Client: The target is a TnpV protein from Bacillota, possibly just one domain of it: MTQNLTYTRCGDYLIPDIRLSYVSDKPLGKYGRMRRVFLAENNPILLDDMILTETLFPHLWEIDETAHHRVEQIMTELLEKNPAPDKSTQQLAWVQHMSSLKAQAEEIVNAELIFC

The starting design is a 74-residue minibinder: SKVKKLIKRYAKVIKKYIKEDELLREALEYYLGGVKVKNDEDLDKVIKSIKDEEEVLEIFKKAFRAWVELKANQ

How does it sit?

Consultant: All structures and binding effects here are computed, not measured. The binder docks through helices 1 and 4. On helix 1, R9 and Y10 rest on target L52, K16 forms a salt bridge with target E54, and Y17 lies against target R19 and E54, hydrogen-bonding to the latter. The binder's loop residue D21 pairs with target R19.

On helix 4, F64 meets target I51, and V68 nestles among target I51, L56 and F57. K61 and R65 engage target D48, while E69 and A72 meet target R36. K71 touches target Y22 and F57, close to the like charge of target R19.

Client: Would R9→K/F64→Y hurt the binder's grip?

Consultant: Yes, it is predicted to weaken binding. In the parent, meaning the best design so far, these residues cover target L52 and I51. The variant has no reliable pose. A hydroxyl may sit poorly beside isoleucine, but either mutation could be responsible.

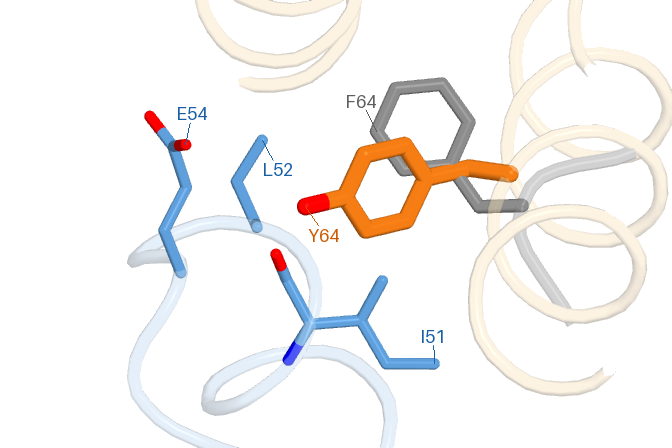
F64→Y on the parent's pose near target I51, L52 and E54, with the old side chain gray, the new one orange and target residues blue. In every panel, a dashed line is a polar contact in that particular model; some don't hold up in repeat predictions, and the text doesn't count them.

Client: Does binding rise after Y10→H/Y30→H/W67→S/N73→Q?

Consultant: No, it is expected to fall, and the docking becomes uncertain. Y10 covers target L52, W67 grazes target Y22, and the other two make no lasting contact. Shrinking aromatic side chains could cost both interface and internal packing.

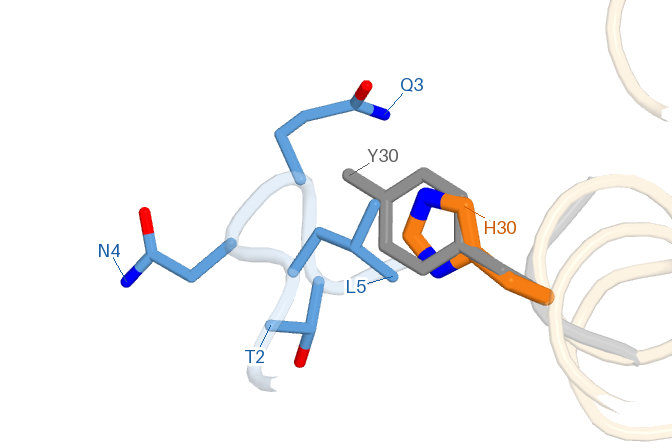
Y30→H on the parent's pose, with target T2, Q3, N4 and L5.

Client: Is Y17→L/D21→H/F64→I/A72→M a poorer binder than the parent?

Consultant: Yes, a poorer one in the model, with no settled placement. Leucine cannot make Y17's hydrogen bond to target E54, and histidine lacks D21's negative charge for target R19. The side chains facing target I51 and R36 change too, so the blame cannot be assigned.

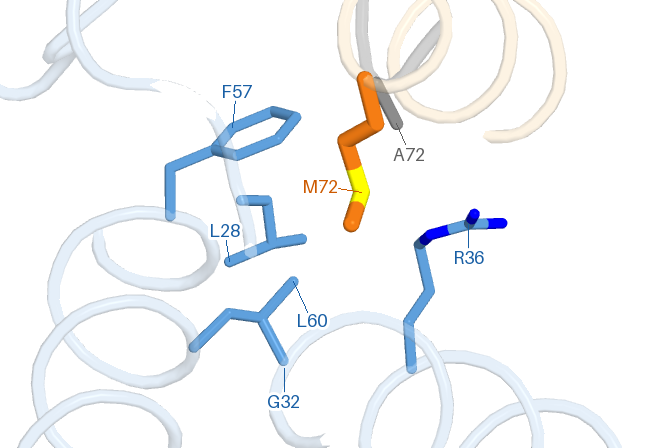
A72→M on the parent's pose, with target L28, G32, R36, F57 and L60.

Client: Should E26→D be avoided?

Consultant: Not necessarily; it is predicted to be neutral. The pose shifts, but neither acid at this helix 2 position holds a contact with the target. The parent stays.

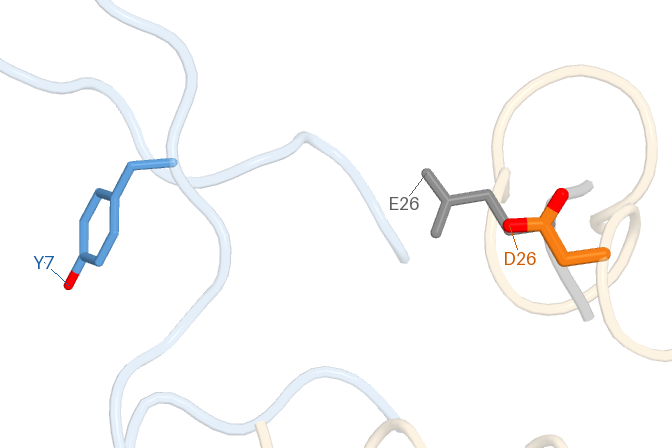
E26→D, with target Y7.

Client: Does E69→A/L70→M make this a weaker binder?

Consultant: Yes, weaker by prediction, and without a dependable pose. Alanine cannot keep E69's salt bridge to target R36, while L70 has no regular target partner. The lost charge is a plausible cause, though it is not isolated.

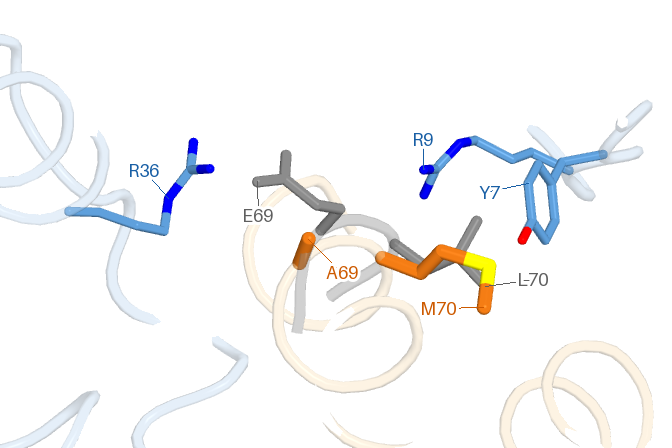
E69→A/L70→M on the parent's pose, with target Y7, R9 and R36.

Client: How would you characterise K12→R/K51→E/F64→L/K71→F?

Consultant: Favourable: modelled binding improves, and this becomes the parent. Positions 12 and 51 stay off the interface. L64 takes over from phenylalanine against target I51. F71 touches target V23 and F57, where lysine touched Y22 and F57, and it removes the like charge near target R19.

The pose also shifts. Binder V13 now reaches target L52, and E69 leans on target R36 without the salt bridge. No single mutation can take the credit.

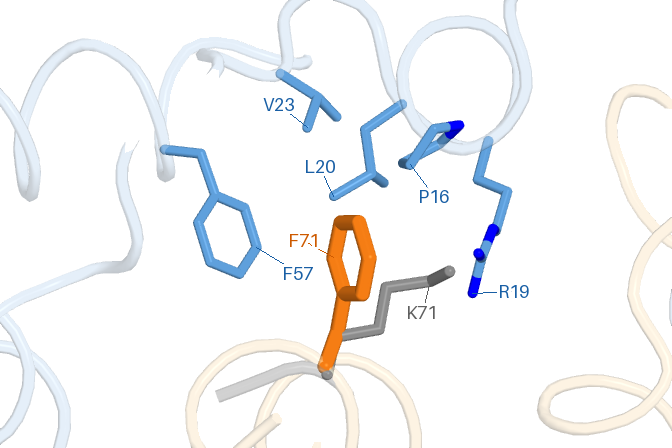
K71→F, with the old binder laid onto the new pose, near target P16, R19, L20, V23 and F57.

Client: Would E20→L/A72→D hurt the grip?

Consultant: Yes, it should weaken binding severely, and no convincing pose emerges. E20 makes no steady contact, but A72 now sits against target F57. A carboxylate pressed onto that nonpolar ring is the likelier culprit.

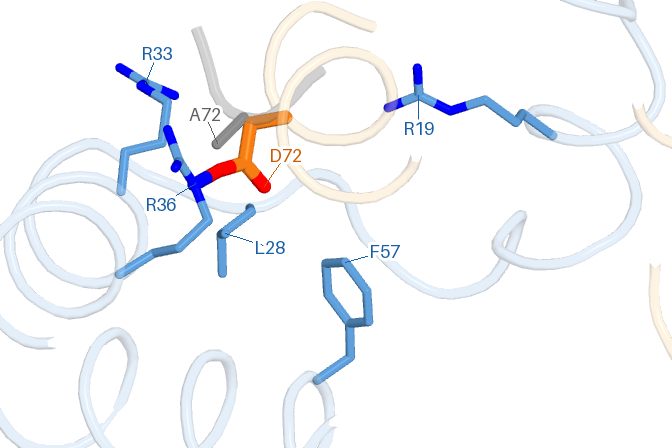
A72→D, with target R19, L28, R33, R36 and F57.

Client: Does binding rise after L23→I?

Consultant: No, predicted binding falls. Neither side chain at this helix 2 position engages the target, so contacts do not explain it. Isoleucine's branching near the backbone may suit the helix less well.

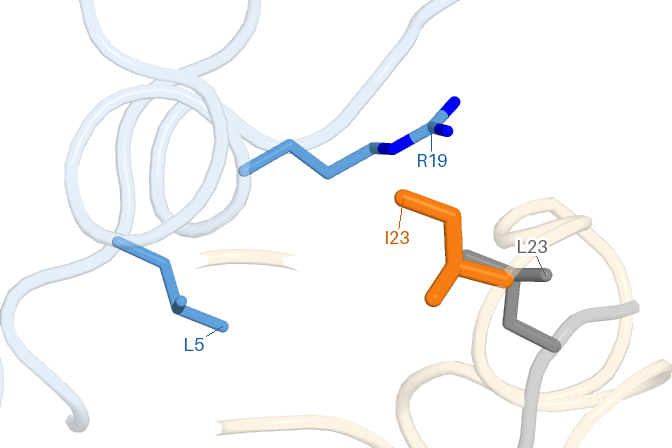
L23→I, with target L5 and R19.

Client: Is Y17→L on its own a poorer binder?

Consultant: Yes, far poorer in the prediction, with its placement unresolved. Tyrosine lies against target R19 and E54 and hydrogen-bonds to E54. Leucine offers neither ring nor hydroxyl, which suggests that hydrophobicity alone is not enough here.

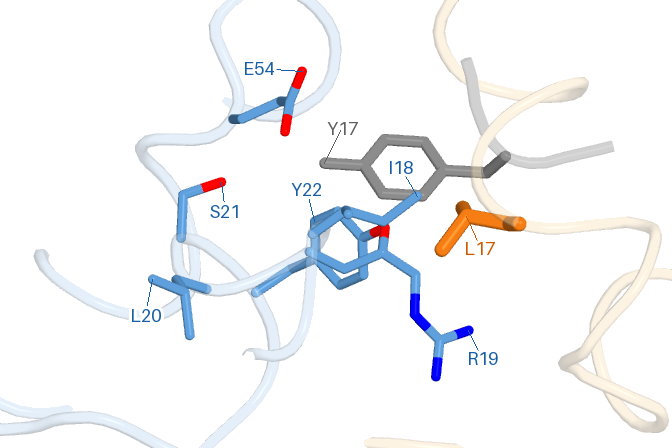
Y17→L, with target I18, R19, L20, S21, Y22 and E54.

Client: Should E53→P/E55→K be avoided?

Consultant: No, it boosts computed binding, and both mutations carry forward. Neither position contacts the target before or after. Proline often suits the start of a helix, here helix 4, and lysine breaks up an acidic stretch, but those are only possible explanations.

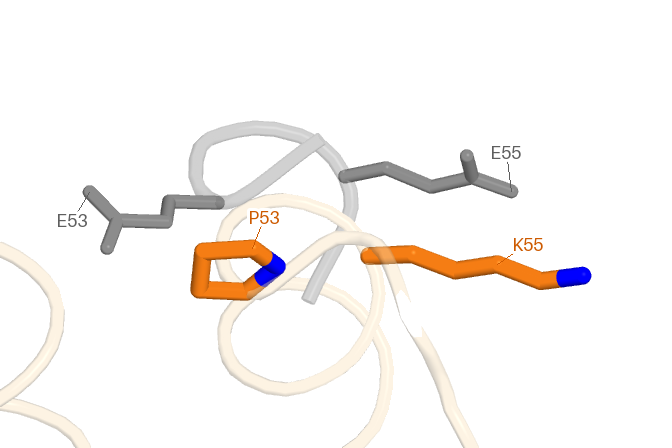
E53→P/E55→K, with no target residue close enough to draw.

Client: Does Y10→E/Y17→W make it a weaker binder?

Consultant: Yes, the model makes it much weaker and cannot place it firmly. Glutamate puts a charge where Y10 covers target L52. Tryptophan is aromatic, but is bulkier than Y17 and lacks its hydroxyl for target E54. Either change could do harm.

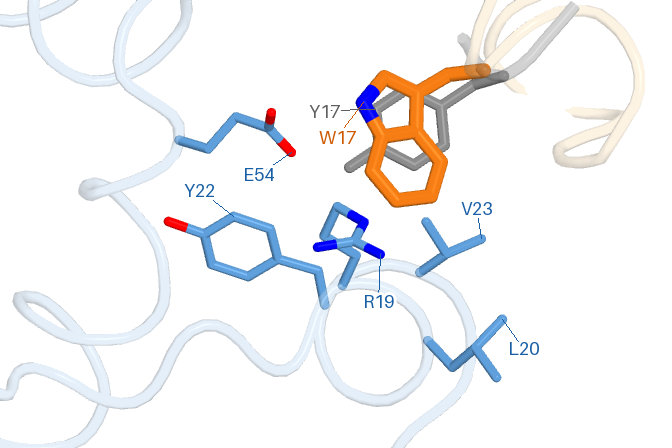
Y17→W on the parent's pose, with target R19, L20, Y22, V23 and E54.

Client: What is the effect of Y10→F/A72→R?

Consultant: Unfavourable: predicted binding suffers badly, and the pose is in doubt. Phenylalanine keeps a ring for target L52, so I suspect the arginine more. It puts a long, charged side chain where alanine fits against target F57.

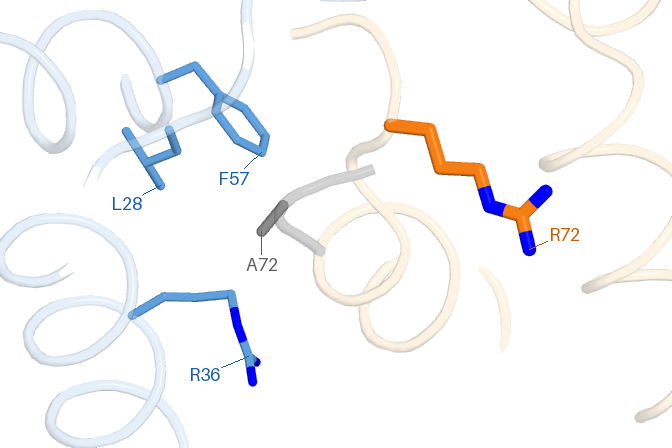
A72→R on the parent's pose, with target L28, R36 and F57.

Client: Would F71→K hurt the grip?

Consultant: No, it is expected to improve it, and this becomes the parent. The restored lysine gives up target V23 but keeps target F57, with no sign of its earlier charge conflict with target R19. Its hydrocarbon stem may cover the ring while its tip stays in water. This suggests the earlier gain did not depend on F71.

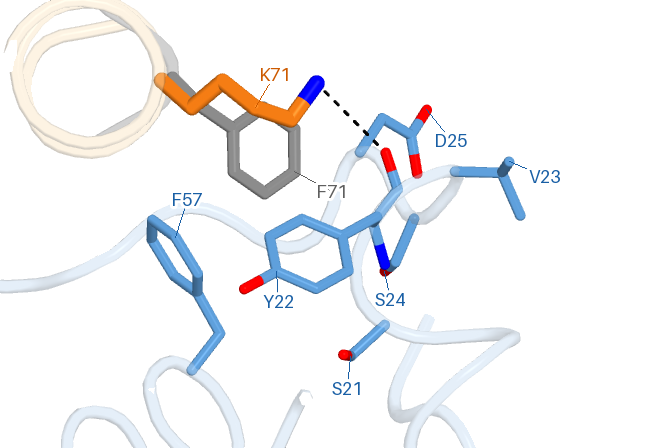
F71→K, with target S21, Y22, V23, S24, D25 and F57.

Client: Does binding rise after R65→K?

Consultant: No, it falls sharply in the model. Both residues form a salt bridge with target D48, so the contacts alone do not account for it. Arginine's longer reach and broad, hydrogen-bonding head may hold the aspartate better.

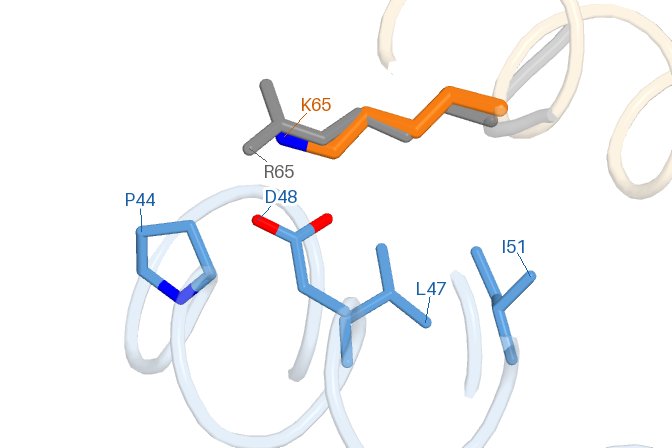
R65→K, with target P44, L47, D48 and I51.

Client: Is K61→Y/L64→W/V68→E/A72→W a poorer binder?

Consultant: Yes, predicted to be far poorer, with no trustworthy docking. K61 only brushes target D48, but the others cover the hydrophobic patch of target I51, L56 and F57. A charge in its middle and tryptophans on either side probably spoil the fit, in unknown proportions.

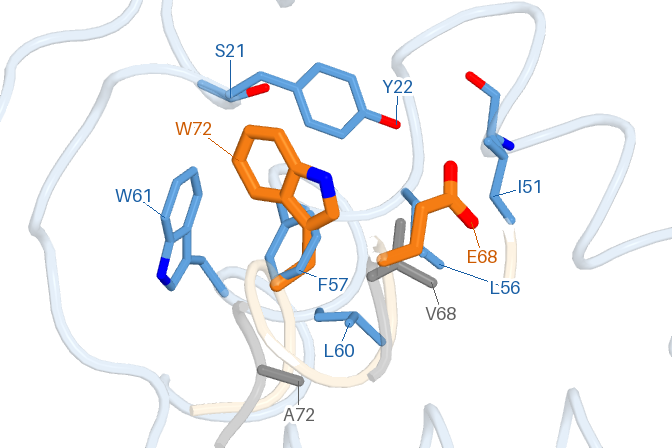
V68→E/A72→W on the parent's pose, with target S21, Y22, I51, L56, F57, L60 and W61.

Client: Should K61→I/A72→R be avoided?

Consultant: Yes, computed binding drops steeply and the pose is unsettled. Isoleucine removes a positive charge near target D48, and arginine again replaces the small residue facing target F57. Every design replacing A72 fares worse, though each includes other mutations.

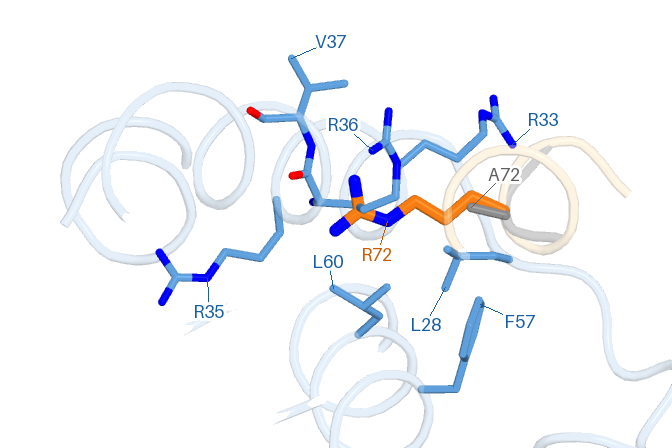
A72→R on the parent's pose, with target L28, R33, R35, R36, V37, F57 and L60.

Client: Does D21→S/K61→F make it a weaker binder?

Consultant: Yes, much weaker by prediction, with no clear binding arrangement. In this parent D21 has no steady partner and K61 merely grazes target D48, so contacts explain little. Lysine's charge may help at a distance, or D21 may support its own loop.

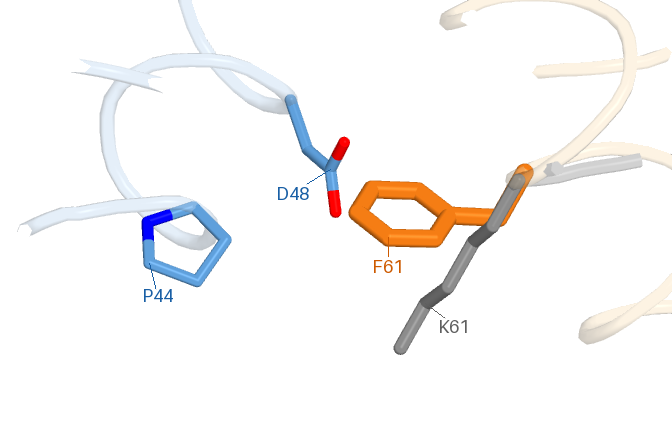
K61→F on the parent's pose, with target P44 and D48.

Client: Which design is best overall?

Consultant: The one carrying K12→R/K51→E/E53→P/E55→K/F64→L, with lysine back at 71. It is predicted to bind far better than the start, through a confidently modelled interface.

Its sequence is: SKVKKLIKRYARVIKKYIKEDELLREALEYYLGGVKVKNDEDLDKVIKSIEDPEKVLEIFKKALRAWVELKANQ

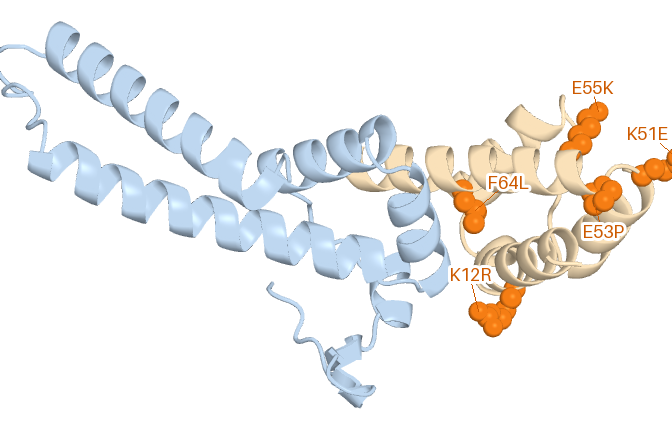
The final complex, with the target pale blue, the binder pale orange and side chains that differ from the start as orange spheres.

Client: So what does this target want from a binder?

Consultant: The predictions favor compact nonpolar side chains on its helical hydrophobic patch: binder L64 on target I51, V68 on target I51, L56 and F57, and A72 on target F57. Lysine beats phenylalanine at binder position 71, also beside target F57. Binder R9, Y10 and V13 cover target L52.

Around that patch, they favor specific polar partners. Binder Y17 lies against target Y22 and hydrogen-bonds to target E54, which also pairs with binder K16. Binder R9 pairs with target D49, R65 pairs with target D48, and E69 rests on target R36.

The clearest things to avoid are leucine at binder position 17 and lysine at 65, followed by isoleucine at 23. On the weaker evidence of combined mutations, the predictions also disfavor charge or bulk at 64, 68 and 72, and replacing Y10 or K61.